# Side-chain changes in a minibinder against PqqD

The target is coenzyme PQQ synthesis protein D (PqqD) from Actinomycetes: MPDLARLDPAFPPVRPSRHVRATVTDDGAMLLDLRGRGRWYALPASGARWWRHLAAGATADQAAEAVAAHYRIDPTRVRADIQAMVADLLSRGLLEIVGRKRRRWWPW

The starting binder has 74 residues: MKKTEEQIEEIMDEATEIAEEIGEDSEEQILEGAEAISKFLKKKGFDFEFIVPPFSKGLLKEVLKFLKKFLLNQ

Predicted starting complex, target first:
């Protein structure tokens, strides 16, 4: 991953979206997006473990460290891969950024 | 989506076969399989999308096994 040194901004502070209902097990997770017609998203076991830590209050980085430790994977590799997943989940509205709202009338 | 348990099992078995035919040895194969399976399941009335973290290995069959249990226990 060419941007490992620039996790931006070091994993933004994220949390599960309030519009997401999650069923999390050791074998995987199902995320239900309650907006619109109710789309489901499936996570594999590793993603479910990450999500579980995040939902329990861990930062995205702390959750990545926990996953890396559990699977005995290089933490640097896991952090880079998790950054891509966070961007994807944010783009889908399954995660939301915590805090730092500057404007209520932001149109786009 | 009113499917019997037998229908769900047949659908998930076929989804598993798609994953097996494409393979899961590389990240490219996993992404290809996830897309193919999502299309198949959508044709069968299931609007699911798979989130595949890049560090995941050999996971489509495991996710499908989990999804099958989820659908049968709703």
């Amino acid at each position: 991953m060419p941007d490992l040194a620039r996790l931006d901004p070091a994993f933004p502070p994220v949390r599960p979206s309030r519009h997401v209902r999650a069923t999390v097990t050791d074998d995987g997770a199902m995320l239900l997006d309650l907006r619109g017609r109710g789309r489901w998203y499936a996570l594999p076991a590793s993603g479910a473990r990450w999500w579980r830590h995040l939902a329990a209050g861990a930062t995205a980085d702390q959750a990545a460290e926990a996953v890396a430790a559990h699977y005995r994977i290089d933490p640097t590799r896991v952090r880079a891969d998790i950054q891509a997943m966070v961007a994807d989940l944010l783009s889908r509205g399954l995660l939301e950024i915590v805090g730092r709202k500057r404007r209520r009338w932001w149109p786009w | 989506m009113k499917k019997t348990e037998e229908q769900i099992e047949e659908i998930m078995d076929e989804a598993t076969e798609i994953a097996e035919e494409i393979g899961e040895d590389s990240e490219e194969q996993i992404l290809e399989g996830a897309e193919a399976i999502s299309k198949f399941l959508k044709k069968k009335g299931f609007d699911f999308e798979f989130i595949v973290p890049p560090f995941s290995k050999g996971l489509l069959k495991e996710v499908l096994k989990f999804l099958k249990k989820f659908l049968l226990n709703q």

The site on PqqD includes strands carrying Met30 and Trp40 through Leu43, the adjoining Pro44, and a helical face bearing Asp81, Met85, Leu89 and Arg92. The binder meets it with a short strand, a loop and its last helix. All structures and binding outcomes here are computer predictions, not measurements. Each mutant is built on and compared with the incumbent, the best design so far.

## 1. Asp47→Gln/Ile51→His

Binder Asp47 forms a salt bridge with target Arg39, while Ile51 nestles among target Tyr41, Leu43, Met85, Leu89 and Arg92. The pair is predicted to be unfavorable for binding. No reliable pose emerges. Histidine may be too polar for that pocket, but either change could be responsible.

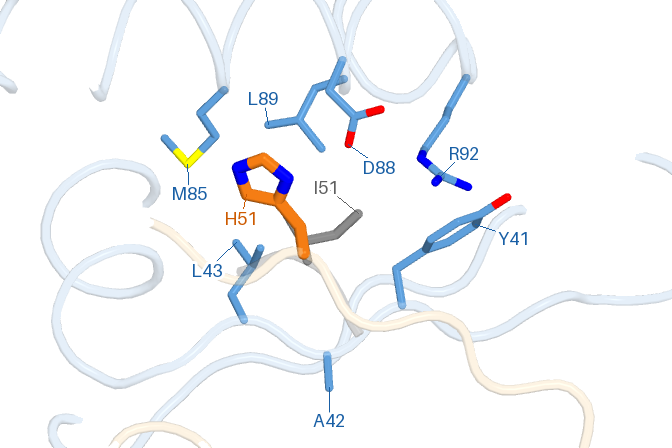
Ile51→His near target Tyr41, Leu43 and Met85, with the old side chain gray, the new one orange and target residues blue. Here and below, any dashes link polar atoms that lie close in one sampled model; the text follows the consensus of the predictions, so the two can differ.

## 2. Ile51→Met/Phe70→Tyr

Binder Ile51 occupies that same pocket, and Phe70 rests on target Met30 and Trp40. In predicted binding, this mutant is inferior to the incumbent. Its placement is uncertain, so contacts cannot explain why.

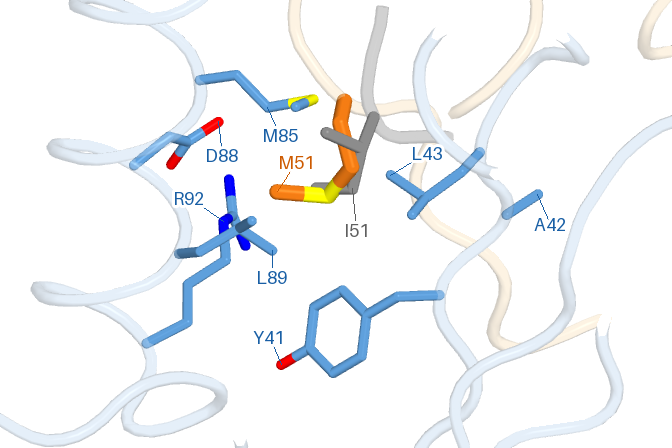
Ile51→Met among target Tyr41, Leu43, Met85 and Leu89.

## 3. Glu49→Met/Phe66→Trp

Binder Glu49 makes salt bridges to target Arg39 and Arg92, while Phe66 covers target Thr25 and Asp27 through Met30. The substitutions reduce modelled affinity. Without a dependable structure, lost charge pairing and added bulk both remain guesses.

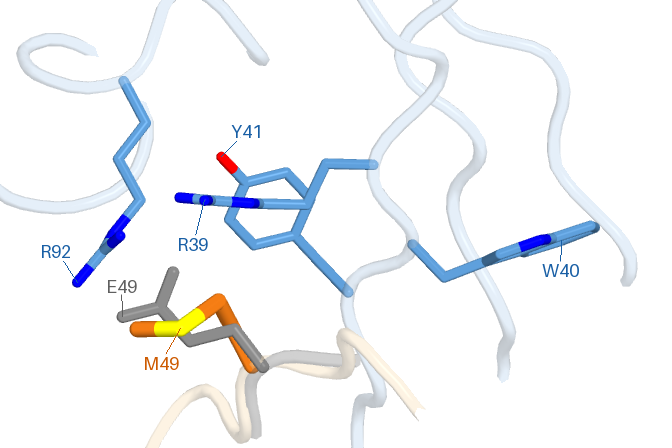
Glu49→Met beside target Arg39, Tyr41 and Arg92.

## 4. Phe48→Ile/Leu67→Ile

Both old residues touch target Met30, and binder Phe48 also meets target Trp40. The pair is predicted to be strongly favorable for binding and becomes the incumbent.

Ile48 keeps both partners, Ile67 shifts to target Ala42, and binder Asp47 gains a backbone hydrogen bond with target Trp40. The β-branched residues may let the strand seat more closely, though neither change is tested alone.

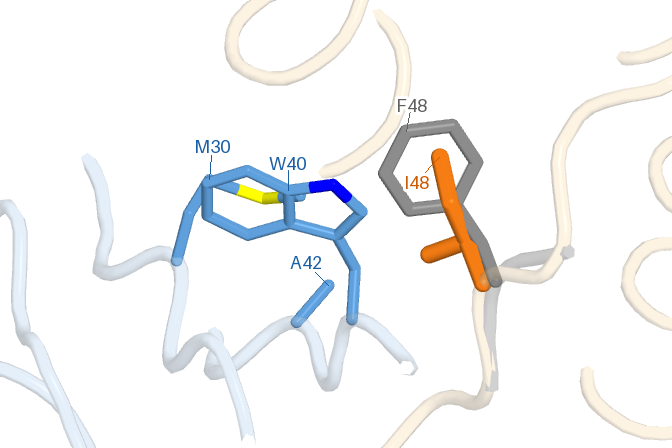
Phe48→Ile with target Met30, Trp40 and Ala42.

## 5. Phe66→Thr

The binder's Phe66 ring lies across target Thr25 and Asp27 through Met30. The change is expected to leave binding far inferior to the incumbent's. Threonine hydrogen-bonds to the backbone of target Asp27 and Gly28 but no longer reaches Thr25 or Met30. Those polar bonds apparently cannot replace a broad nonpolar face.

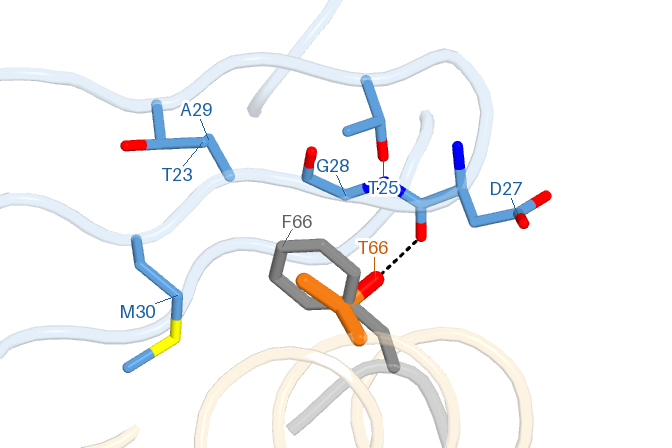
Phe66→Thr beside target Thr25, Asp27, Gly28 and Met30.

## 6. Ile67→Trp

Binder Ile67 sits against target Ala42. The substitution sharply reduces predicted affinity. Tryptophan contacts target Met30 instead, and despite some gains elsewhere, binder Ile51 loses target Met85 and binder Glu49 loses its bridge to target Arg39. The large ring probably shifts how the binder sits.

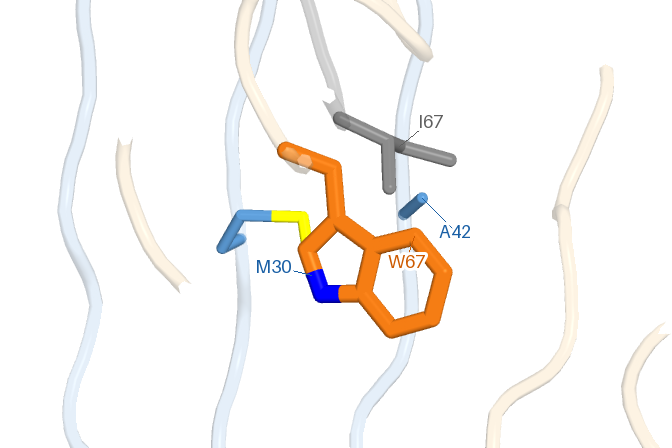
Ile67→Trp with target Met30 and Ala42.

## 7. Phe66→Gln

Binder Phe66 spans the target's turn from Thr25 to Met30. Glutamine here is computed to be highly unfavorable for binding. It touches only target Asp27 and Gly28, suggesting that a flexible polar chain covers this surface poorly.

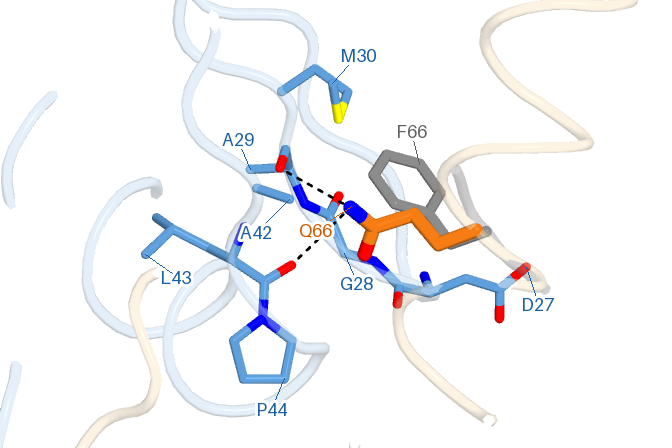
Phe66→Gln near target Asp27, Gly28, Ala29 and Met30.

## 8. Ile48→Glu/Phe66→Tyr

Binder Ile48 contacts target Met30 and Trp40, and Phe66 shares that methionine. As modelled, the mutant binds far less well than the incumbent. It has no trustworthy pose to inspect. A charge on a nonpolar patch could be costly, as could burying the tyrosine hydroxyl.

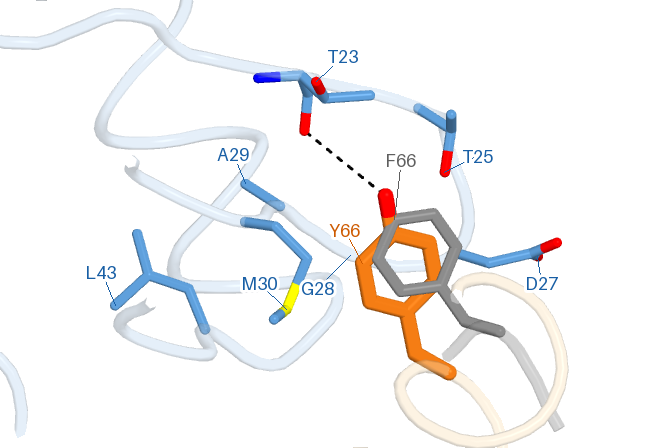
Phe66→Tyr near target Thr25, Asp27, Gly28 and Met30.

## 9. Phe70→Met

In the incumbent, binder Phe70 touches target Thr23, Met30 and Trp40. The substitution lowers predicted affinity. Methionine retains only Thr23, so the ring's breadth is probably what lets this position cover the other two.

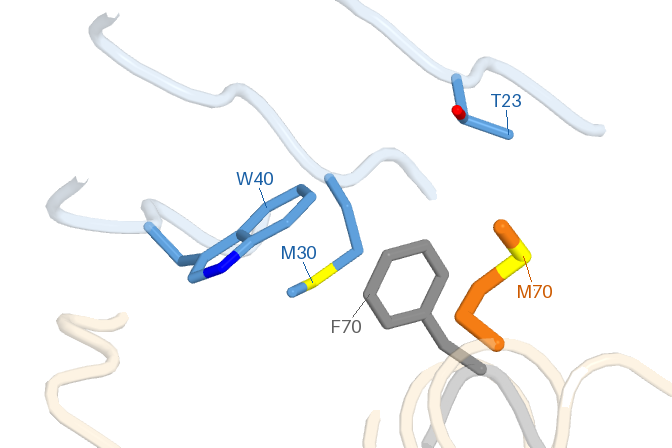
Phe70→Met with target Thr23, Met30 and Trp40.

## 10. Glu49→Pro/Lys69→Arg

Besides its salt bridges, binder Glu49 makes backbone hydrogen bonds with target Trp40 and Ala42. Binder Lys69 only grazes target Asp27. The pair is predicted to be very unfavorable for binding.

Arg69 gains a salt bridge to target Asp27, but binder positions 47 and 49 both lose their backbone bonds to target Trp40. Proline has no amide hydrogen to donate, making broken strand pairing a plausible, though not isolated, cause.

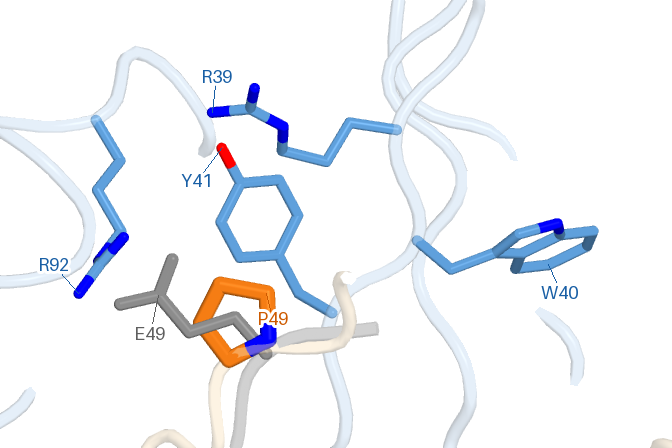
Glu49→Pro beside target Arg39, Trp40, Tyr41 and Arg92.

## 11. Ser56→Phe/Phe66→Thr

Binder Ser56 hydrogen-bonds to target Ser46, and Phe66 covers the turn around target Gly28. For predicted binding, the mutant falls far below the incumbent. Phe56 meets target Ser46 and Ile73, while Thr66 keeps only target Gly28 and a hydrogen bond to the Asp27 backbone. Thr66 alone already fares badly, so the effect of Phe56 is unclear.

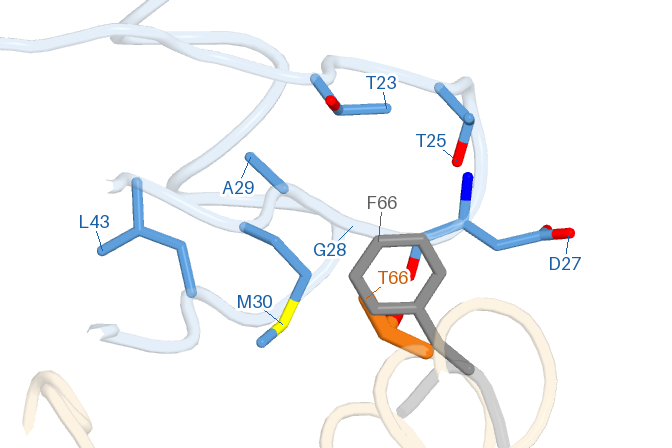
Phe66→Thr with target Asp27, Gly28, Ala29 and Met30.

## 12. Phe50→Leu/Leu59→Val

Binder Phe50 just brushes target Ala42, and Leu59 leans on target Pro44. The substitutions greatly enhance predicted affinity, and both are carried forward.

Their own contacts hardly change. Elsewhere, binder Val52 reaches target Pro44 and binder Glu62 hydrogen-bonds to the backbone of target Ala45, although binder Glu49 gives up its bridge to target Arg39. Smaller side chains may let the binder settle closer, but the credit cannot be divided.

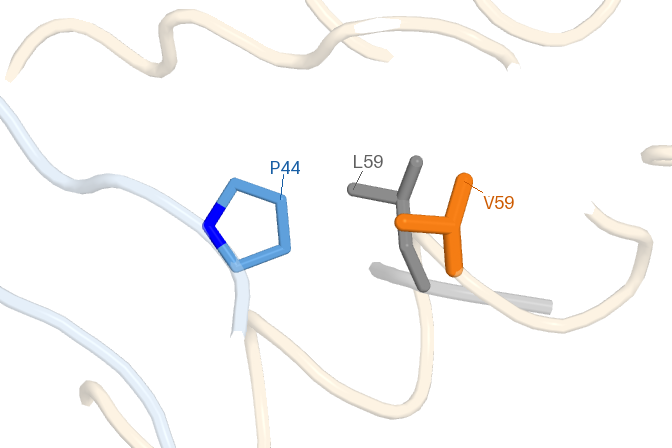
Leu59→Val next to target Pro44.

## 13. Glu49→Leu/Leu50→Trp

Binder Glu49 now pairs with the target strand and contacts target Tyr41 and Arg92, while Leu50 skims target Ala42. The changes are modelled as strongly unfavorable for binding.

Leu49 keeps the backbone bonds but trades target Arg92 for Arg39, and Trp50 adds little contact. The newly gained contacts of binder Val52 and Glu62 disappear. Bulk at 50, the loss of Arg92, or both may be to blame.

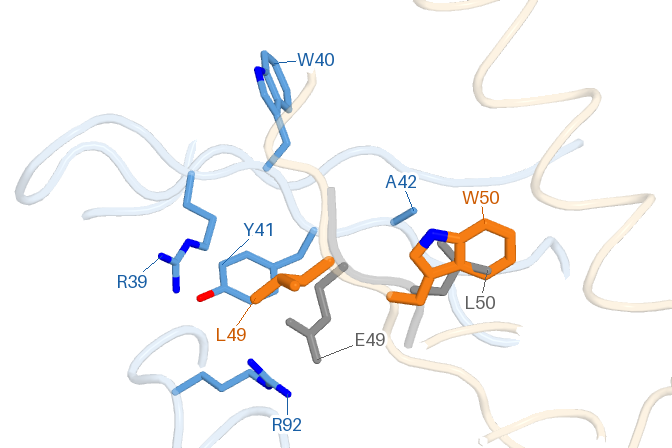
Glu49→Leu/Leu50→Trp near target Arg39, Tyr41, Ala42 and Arg92.

## 14. Val52→Trp/Pro53→Ser

Both binder loop residues touch target Pro44, and Pro53 also meets target Met85. The mutant's expected binding is far inferior to the incumbent's.

Trp52 moves to target Asp81, and Ser53 hydrogen-bonds to target Ser46 and Gly47. Meanwhile, binder Ile51 and Phe55 lose target Met85 and Ile82, respectively. Adding bulk while removing a rigid proline may reshape the loop at the expense of its packing.

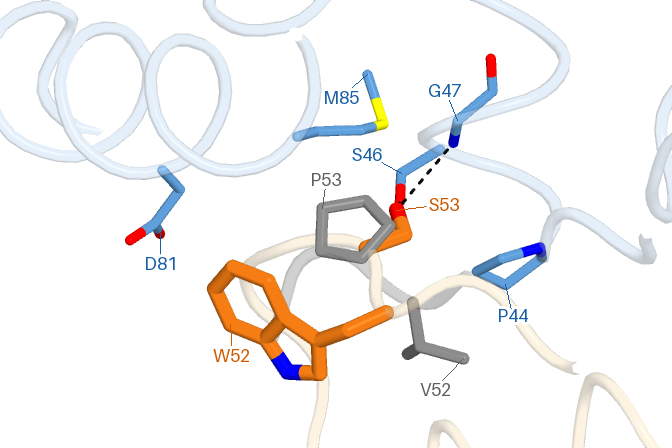
Val52→Trp/Pro53→Ser with target Pro44, Ser46, Asp81 and Met85.

## 15. Ser56→Leu

In the current incumbent, binder Ser56 has no lasting contact with the target. The substitution enhances predicted affinity and is kept. Leucine reaches target Tyr71 and Ile73, binder Pro53 gains target Ile82, and the backbone of binder Phe55 hydrogen-bonds to target Asp81. Covering an additional hydrophobic patch probably steadies the loop.

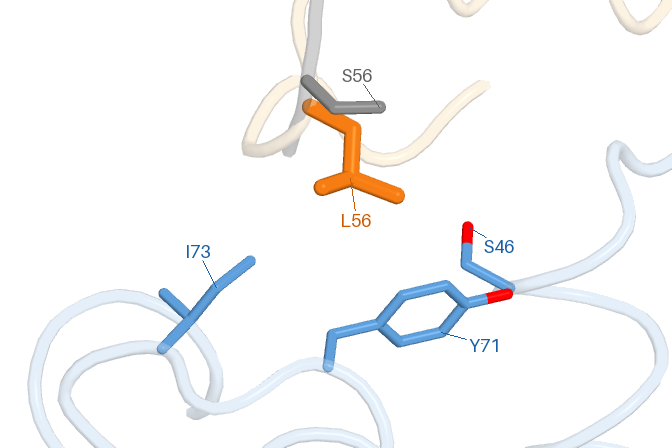
Ser56→Leu near target Ser46, Tyr71 and Ile73.

## 16. Glu49→Trp

Binder Glu49 lies against target Tyr41 and Arg92, forming a salt bridge with the latter. The change is predicted to be neutral for binding, so the incumbent stays. Tryptophan preserves the backbone bonds and the packing against both residues, which suggests that the charge is dispensable when these remain.

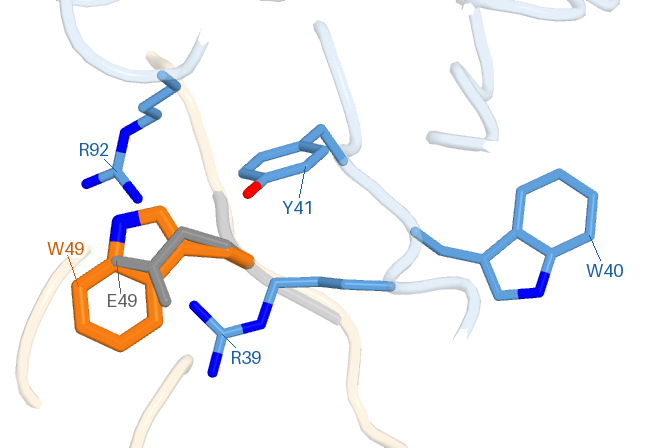
Glu49→Trp beside target Trp40, Tyr41 and Arg92.

## 17. Ile51→Arg/Val59→Asn

Binder Ile51 fills the pocket between the target's strand and helix, and Val59 touches target Pro44. In computed binding, the mutant is far inferior to the incumbent.

Arg51 forms a salt bridge with target Asp88 but loses target Met85 and Leu89 and approaches the like charge of Arg92. Asn59 adds a hydrogen bond to target Ser46. The new polar contacts seemingly fail to repay the lost packing, though the two changes are not separated.

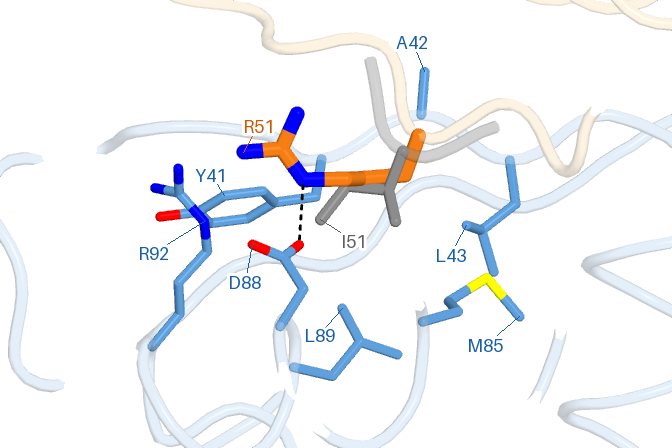
Ile51→Arg among target Met85, Asp88, Leu89 and Arg92.

## What this target wants from a binder

The best design overall is mutant 15, which carries Phe48→Ile/Phe50→Leu/Ser56→Leu/Leu59→Val/Leu67→Ile and is predicted to bind far better than the start: MKKTEEQIEEIMDEATEIAEEIGEDSEEQILEGAEAISKFLKKKGFDIELIVPPFLKGVLKEVLKFIKKFLLNQ

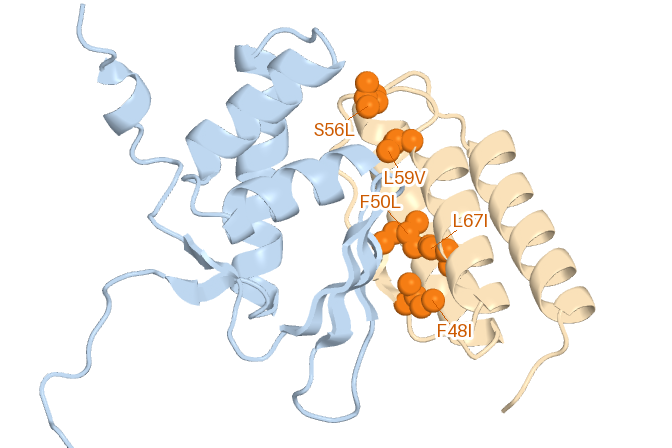
The final complex, with the target pale blue, the binder pale orange and side chains that differ from the start as orange spheres.

The predictions favor a paired strand flanked by well-fitted hydrophobic side chains. Binder positions 47, 49 and 51 supply backbone hydrogen bonds to target Trp40 and Ala42. Position 49 accepts either glutamate or tryptophan, both of which lie against target Tyr41 and Arg92.

In the binder's loop, the favored design keeps Ile51 in the nonpolar pocket and Pro53 and Phe55 against the target's helices, with leucine at 56 reaching target Tyr71 and Ile73. On the binder's last helix, single changes support phenylalanine at 70 and especially at 66, and isoleucine over tryptophan at 67. Compact aliphatic residues are also favored at 48, 50 and 59, although that evidence comes from paired changes.

The predictions argue against trading the ring at 66 for threonine or glutamine, or crowding position 67. Less directly, they discourage proline at 49, charges at 48 or 51, tryptophan at 50 or 52, and removal of Pro53. A new hydrogen bond or salt bridge is unlikely to help here if it costs hydrophobic packing or strand pairing.